# Substitutions in a minibinder against a histidine triad hydrolase

The target is a histidine triad hydrolase from Chloropicon, or possibly one domain of it, and the starting design is a 63-residue minibinder with two helices.

Target sequence: MAPIETEEGFEVWPQLSDSKHVVCKWKLSTVYMMDDTNYPCWLVLVPRRKGAEEISDLSENDQQELMREMMKASNALKSLFNPAKMNIAAIGNMCRQLHIHVTARTTEDPSWPGPCYGLPMKKFDEAGLAKMLETLRAKFDE

Starting design: GMSKRENKEFDRKKARMDELAAIIDKLQKQIAAVGPGSELDKKLQAQLNVAQAEYASLAYQVF

Backbone model:
């Protein structure tokens, strides 16, 4: 089946938007941030392509754009937070709509040195959320 | 999107995760109040480990 090359008919799954905040929309992906302060910042990129479940379902051009967007996210978080490591993952065994986790990690975070997906989220308060979104949006506008 | 069955399973797991998160929070507060080294502390720590393991098992499935 030929890959879809437009965002026509795309809707984010409620399971994917759950517990997240929209940061911005890039050419291919909507950028979410997990509502979780356990880590410096945890972004989730959702390519706006109906029916995409794997990176390989994207057209070649969209795969390249996704790589550019992943690097944009990762480099921004490195600049802002000076993390010990970046973790980038495509999982989605249950929530199959294609999404990419981009998470800044520190040696002090509560999951270190393991993956960050197994602990209860520690929600932002209203002021902290607003400040983080402002910071990210300003950085992404540079 | 997800099928009806897949949605029910996802919702059930998320609901259990919310329940476990509340249990974990309560246990952590009880542990902080008791202080280290007592038999109650050891008992609460064991309960916390079990709840955290179940939470993690579910969380890895939904991301």
């Amino acid at each position: 089946m030929a890959p879809i090359e437009t965002e026509e008919g795309f809707e984010v799954w409620p399971q994917l938007s759950d517990s997240k905040h929209v940061v911005c929309k890039w050419k291919l992906s909507t950028v979410y941030m997990m509502d979780d302060t356990n880590y410096p910042c945890w972004l989730v990129l959702v390519p706006r392509r109906k029916g995409a479940e794997e990176i390989s379902d994207l057209s070649e051009n969209d795969q390249q754009e996704l790589m550019r967007e992943m690097m944009k996210a990762s480099n921004a978080l490195k600049s802002l937070f000076n993390p010990a490591k970046m973790n980038i993952a495509a999982i989605g065994n249950m929530c199959r709509q294609l999404h990419i986790h981009v998470t800044a990690r520190t040696t002090e975070d509560p999951s270190w040195p393991g993956p960050c997906y197994g602990l209860p989220m520690k929600k932002f308060d209203e002021a902290g959320l607003a400040k983080m979104l402002e910071t990210l949006r300003a950085k992404f506008d540079e | 999107g997800m099928s009806k069955r897949e949605n029910k399973e996802f919702d059930r797991k998320k609901a259990r995760m919310d329940e476990l998160a509340a249990i974990i929070d309560k246990l952590q507060k009880q542990i902080a109040a008791v202080g280290p080294g007592s038999e109650l502390d050891k008992k609460l720590q064991a309960q916390l480990n079990v709840a955290q393991a179940e939470y993690a098992s579910l969380a890895y499935q939904v991301f």

All structures and binding outcomes here are a model's in silico predictions, not measurements.

The binder's last residue, F63, nestles among target M34, W42, H101 and Y117, while its backbone hydrogen bonds to target G92 and H99. Binder Y55, A56, A59 and Y60 in helix 2, with A21 and I24 in helix 1, cover the target loop from Y117 to P120. Near the binder's N-terminus, M2, N7, E9, F10 and K13 gather around target Q15 and M94. Binder E6 and K14 form salt bridges with target R96 and D18, respectively.

Each mutant is built on and compared with the reference, the best design so far, which is initially the starting design.

## 1. Position 1

With G to M at position 1, predicted binding is essentially unchanged, and the reference stays. Either residue only grazes target W13 and R96, so the added hydrophobic side chain seems to find little to hold at the chain's tip.

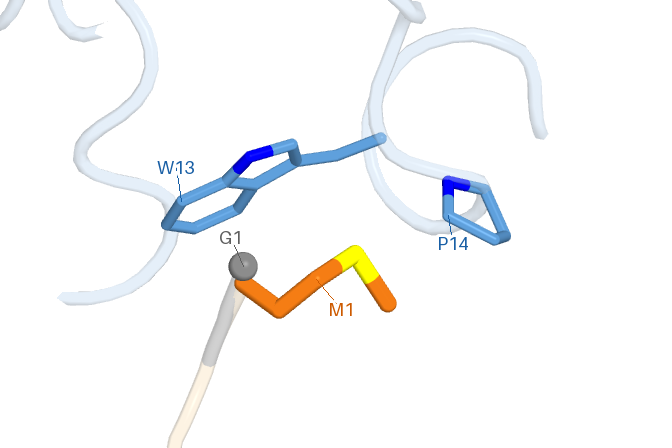
G to M at position 1, with the old side chain gray, the new one orange, and target W13 and P14 blue. In every panel, a dashed line is a polar contact in that particular model; the text goes by what most predictions agree on, which may be fewer bonds.

## 2. Positions 55 and 60

The mutant with Y to M at position 55 and Y to S at position 60 greatly underperforms in silico and is dropped. In the reference, these tyrosines cover target Y117 through P120. The mutant cannot be placed reliably, but losing broad rings around target G118, whose backbone has no side chain to shield it, is a plausible cost.

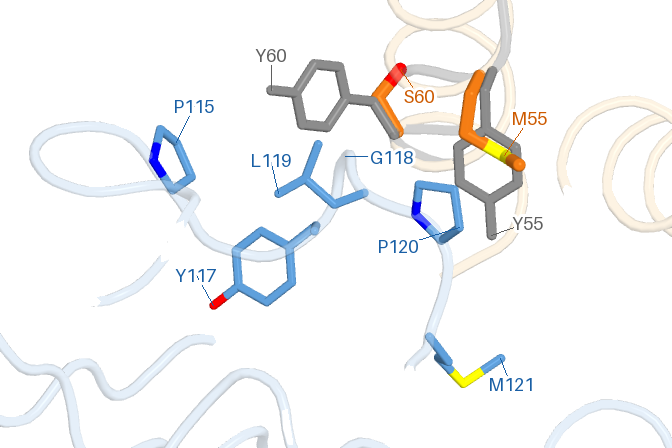
Y to M at position 55 and Y to S at position 60, overlaid on the reference pose beside target Y117, G118, L119 and P120.

## 3. Positions 10, 59 and 63

Combining F to H at position 10, A to L at position 59 and F to M at position 63 sharply reduces predicted binding, so none is kept. The original residues touch target Q15, G118 and the W42 pocket, respectively. Leucine may be too bulky where alanine lies against the loop, though no dependable pose exists to check this.

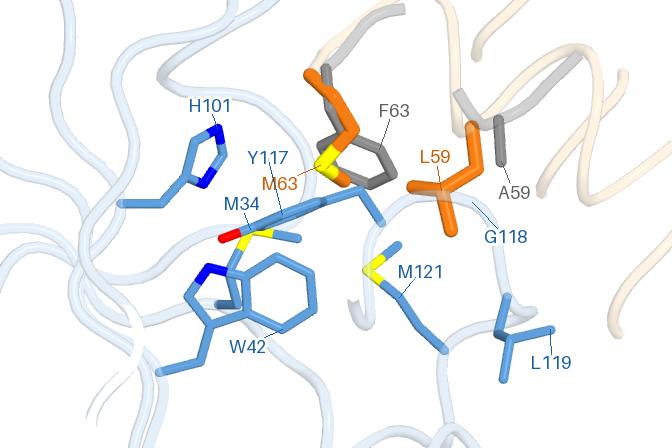
F to M at position 63 and A to L at position 59, with target M34, W42, H101, Y117 and G118.

## 4. Position 34

V to A at position 34 leaves predicted binding about the same and is not adopted. Neither side chain at this helix 1 site makes lasting contact with the target.

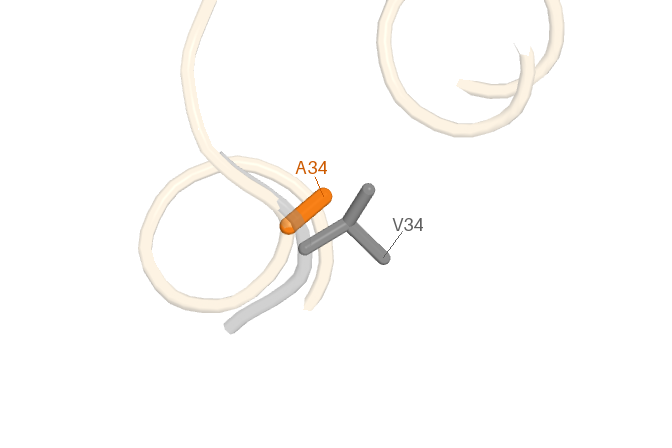
V to A at binder position 34, with no target residue near enough to draw.

## 5. Positions 7, 9 and 60

This mutant carries N to L at position 7, E to M at position 9 and Y to W at position 60. It roughly matches the reference in silico and does not replace it. L7 gives up a hydrogen bond to target Q15, and M9 only brushes target M94. W60 keeps target Y117 but trades G118 for P115, suggesting that another aromatic ring can serve here.

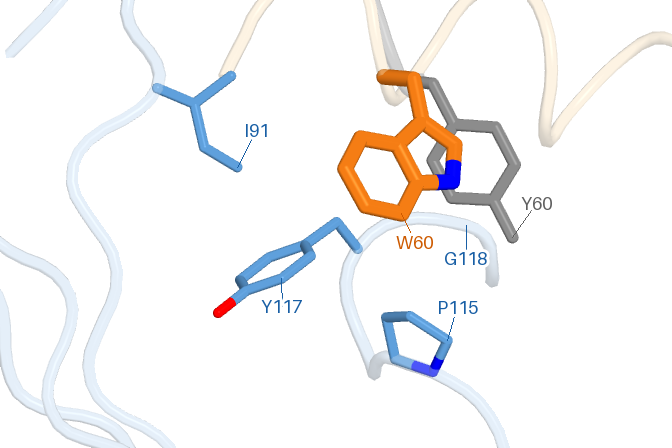
Y to W at position 60, with target I91, P115, Y117 and G118.

## 6. Position 15

Predicted binding is effectively unchanged by A to K at position 15, so alanine stays. Like the alanine, the longer, charged lysine finds no steady partner on the target.

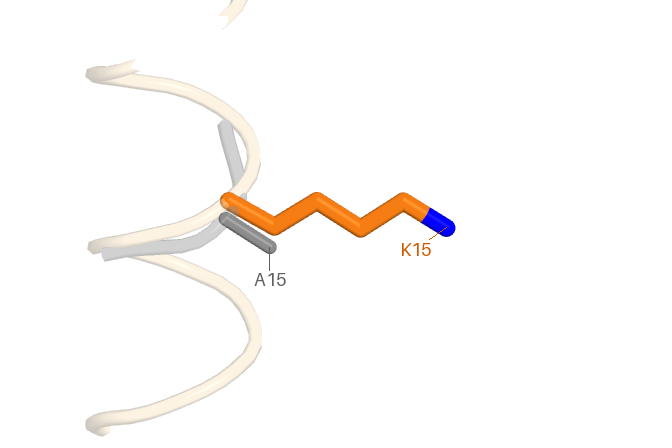
A to K at binder position 15, with no target residue in drawing range.

## 7. Positions 10 and 61

Pairing F to M at position 10 with Q to L at position 61 reduces predicted binding, and both are discarded. In the reference, F10 rests on target Q15 and Q61 skims target M94. A flexible methionine may replace the flat ring poorly, but the mutant's pose is uncertain and either substitution could be responsible.

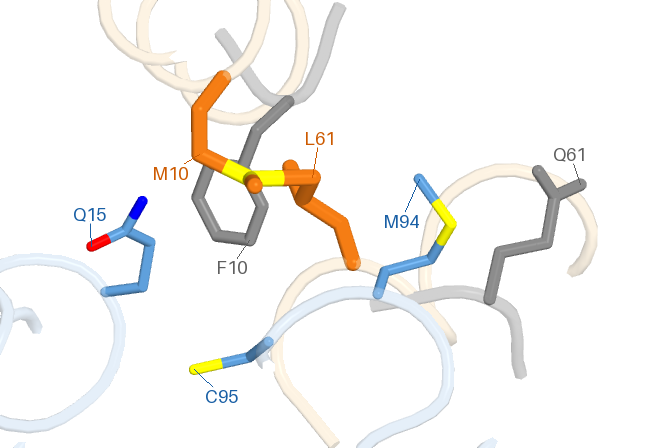
F to M at position 10 and Q to L at position 61, with target Q15, M94 and C95.

## 8. Positions 24, 56 and 63

After I to V at position 24, A to E at position 56 and F to H at position 63, predicted binding is about unchanged, and the reference stands. The shorter V24 loses target P120, while E56 still meets target G118, which binder Y60 now leaves. H63 stays in the pocket, losing target M34 but adding a backbone hydrogen bond to target H101. The pocket appears to accept a more polar ring.

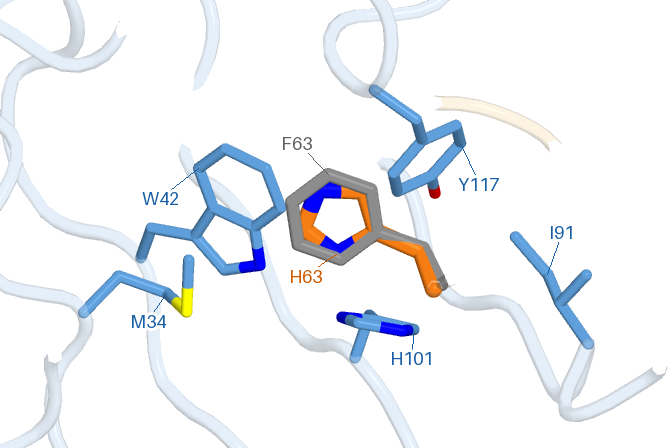
F to H at position 63, with target M34, W42, I91, H101 and Y117.

## 9. Positions 6, 9 and 13

A mutant with E to F at position 6, E to N at position 9 and K to R at position 13 underperforms in silico and is set aside. Its placement is unclear, but phenylalanine cannot reproduce the salt bridge from E6 to target R96. The other substitutions may also disturb packing on target M94.

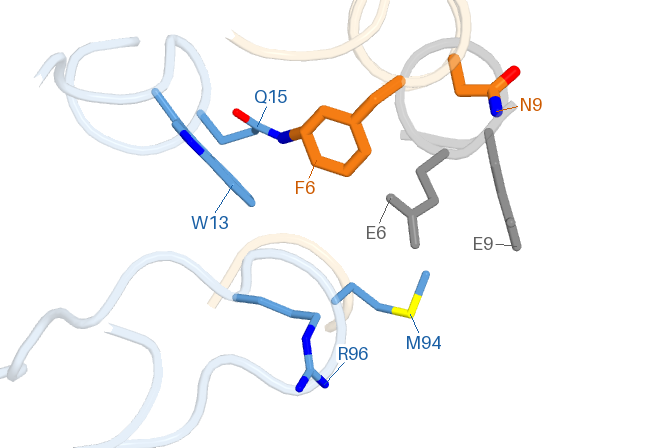
E to F at position 6 and E to N at position 9, with target W13, Q15, M94 and R96.

## 10. Positions 9 and 13

E to W at position 9 with K to R at position 13 reduces predicted binding, so the reference holds. Both original side chains lie against target M94, probably through their aliphatic stems. Bulkier groups may fit there less well, though the new contacts cannot be read with confidence.

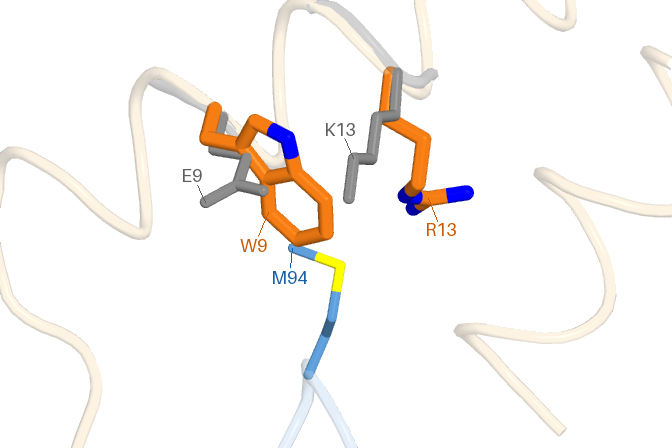
E to W at position 9 and K to R at position 13, overlaid on the reference pose beside target M94.

## 11. Positions 7 and 13

With N to W at position 7 and K to R at position 13, the mutant underperforms in silico and is not kept. W7 exchanges the hydrogen bond to target Q15 for packing on target W13, P14 and Q15, and R13 still touches target M94. However, binder M2, E9 and A56 lose target Q15, M94 and G118, respectively, so local gains may cost contacts elsewhere. Every mutant containing R13 has fared worse, although none isolates it.

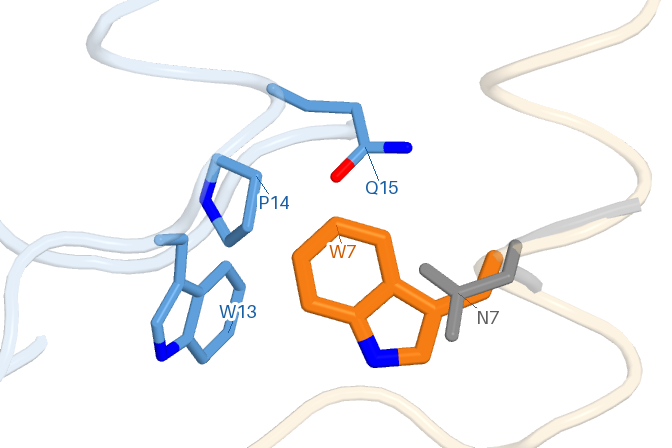
N to W at position 7, with target W13, P14 and Q15.

## 12. Position 40

L to E at position 40 makes little difference to predicted binding and is left behind. This helix 2 site has no stable target contact, whether hydrophobic or charged.

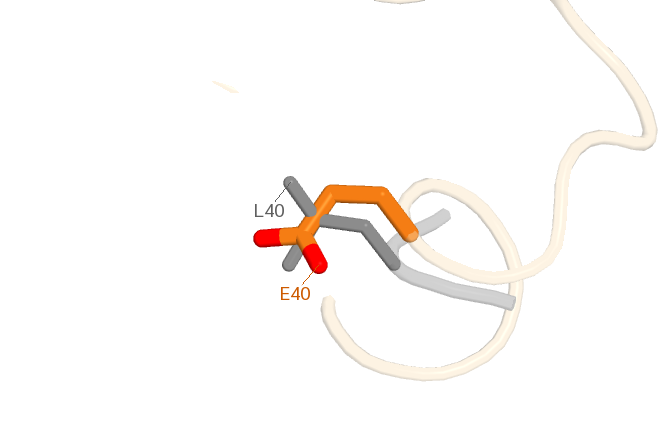
L to E at position 40, with no target residue close enough to show.

## 13. Positions 2 and 59

M to S at position 2 plus A to L at position 59 greatly reduces predicted binding, and neither is retained. No reliable pose emerges. Serine is probably too short to reach across target W13, Q15 and M94 as M2 does, and leucine may again crowd target G118.

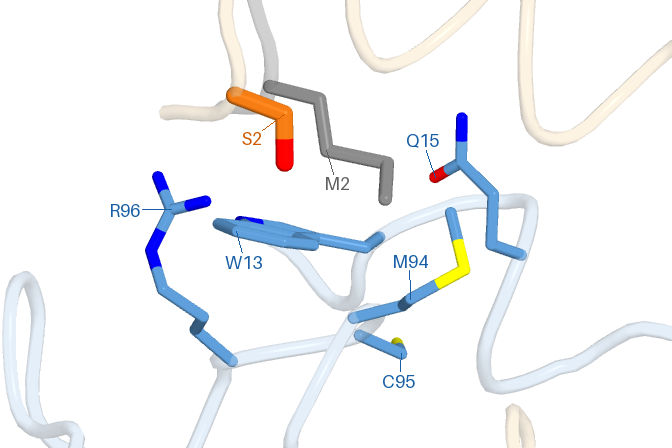
M to S at position 2, overlaid on the reference pose with target W13, Q15, M94, C95 and R96.

## 14. Positions 10 and 60

The mutant bearing F to K at position 10 and Y to S at position 60 underperforms by a wide margin in silico and is dropped. It removes rings from both target Q15 and the target Y117–G118 loop, plausibly loosening separate patches at once, and its own pose is unresolved.

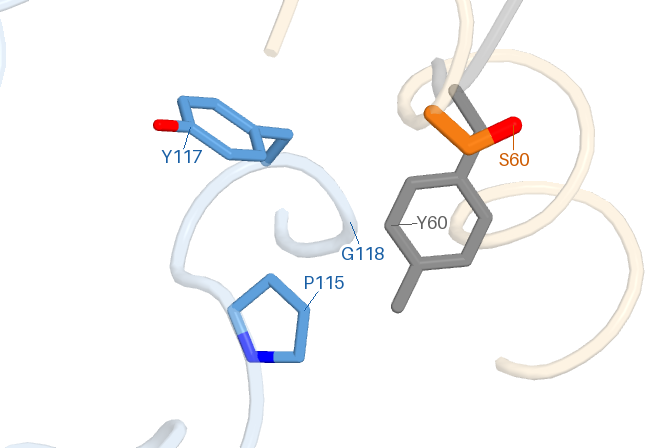
Y to S at position 60, overlaid on the reference pose with target P115, Y117 and G118.

## 15. Position 63

F to Y at position 63 leaves predicted binding essentially unchanged and is not adopted. Tyrosine preserves the pocket contacts, reaches target M121 and adds a backbone hydrogen bond to target H101. Extra contacts alone evidently do not guarantee a better prediction.

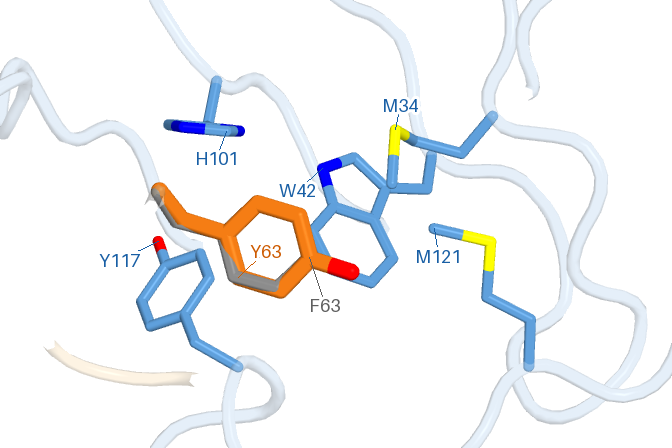
F to Y at position 63, with target M34, W42, H101, Y117 and M121.

## 16. Positions 1, 10 and 41

With G to M at position 1, F to W at position 10 and D to S at position 41, predicted binding is improved, and this mutant becomes the reference. The larger ring of W10 keeps target Q15 and extends to target D18 and M94. M1 only grazes target W13, and S41 has no steady contact. Broader aromatic packing is a plausible explanation, but W10 is not tested alone.

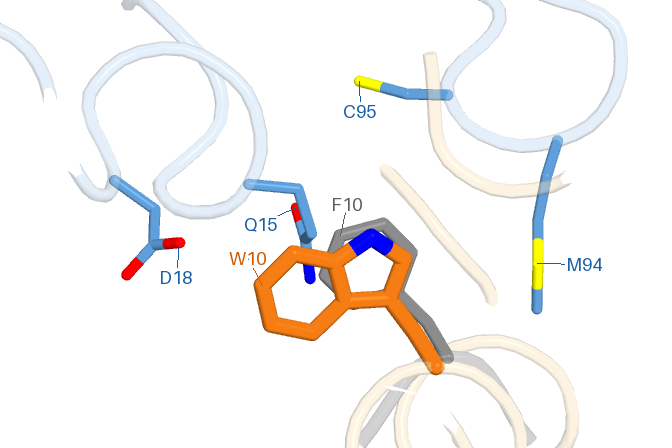
F to W at position 10, with target Q15, D18, M94 and C95.

## 17. Positions 7 and 18

Adding N to E at position 7 and D to E at position 18 gives a mutant that outperforms the reference in silico and takes its place. E7 loses the hydrogen bond to target Q15, binder position 18 still lacks a steady partner, and binder M2 leaves target M94. These contacts do not explain the gain.

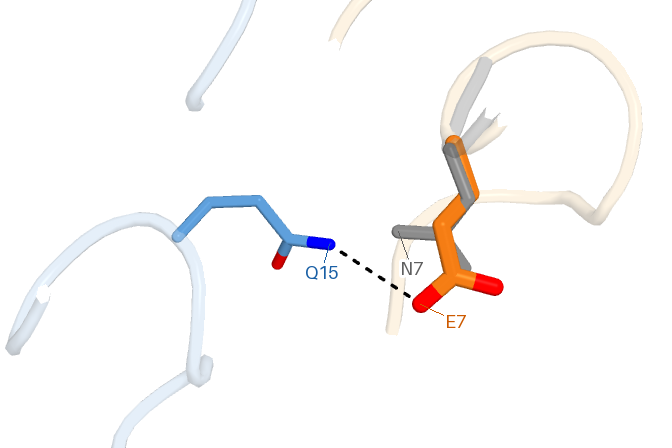
N to E at position 7, with target Q15.

## 18. Position 63

F to K at position 63 improves predicted binding and is carried forward. Lysine gives up packing on target M34, Y117 and M121 and the hydrogen bond to target G92. It still lies against target W42 and H101, its backbone bonds to target H101 as well as H99, and it gains a hydrogen bond to the backbone of target Y117. Elsewhere, binder W10 trades target D18 for C95. A long aliphatic stem tipped with a hydrogen bond donor may suit a pocket that offers both aromatic walls and accessible backbone.

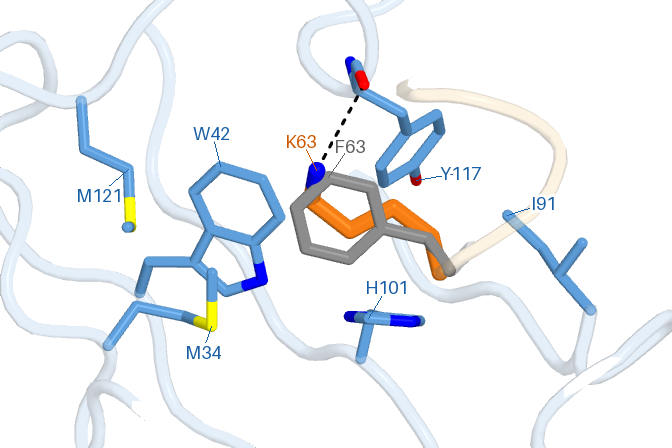
F to K at position 63, with target M34, W42, I91, H101, Y117 and M121.

## What this target wants from a binder

Mutant 18 is the best design overall and far outperforms the start in silico. It carries M1, E7, W10, E18, S41 and K63, and its interface is confidently predicted.

Final design: MMSKREEKEWDRKKARMEELAAIIDKLQKQIAAVGPGSELSKKLQAQLNVAQAEYASLAYQVK

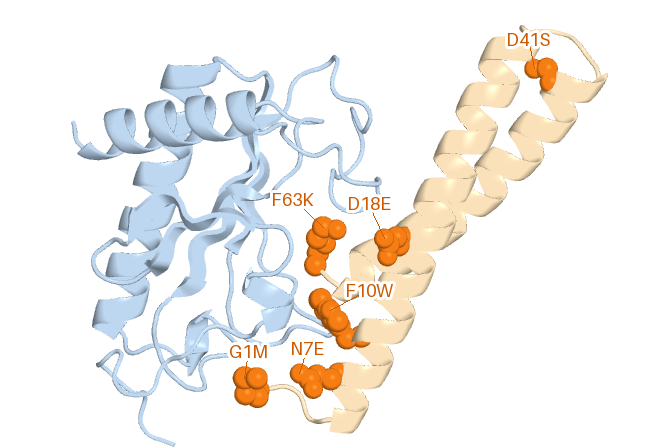
The final complex, with the target pale blue, the binder pale orange and side chains that differ from the start as orange spheres.

The predictions favor a binder whose terminal residue enters the target's W42 and H101 pocket. Lysine does best at position 63, while phenylalanine, tyrosine and, in a combined mutant, histidine appear comparable. Over the target's Y117–P120 loop, they favor aromatic rings at binder positions 55 and 60 and a small residue at 59. Around target Q15 and M94, the favored design has a large aromatic at position 10, supported by M2, E9 and K13, with E6 and K14 supplying salt bridges.

Substitutions to avoid include nonaromatic residues at binder position 10, arginine at 13, leucine at 59 and serine at 60. Each recurs in mutants with reduced predicted binding, though always alongside other changes. Single substitutions away from the interface make little predicted difference.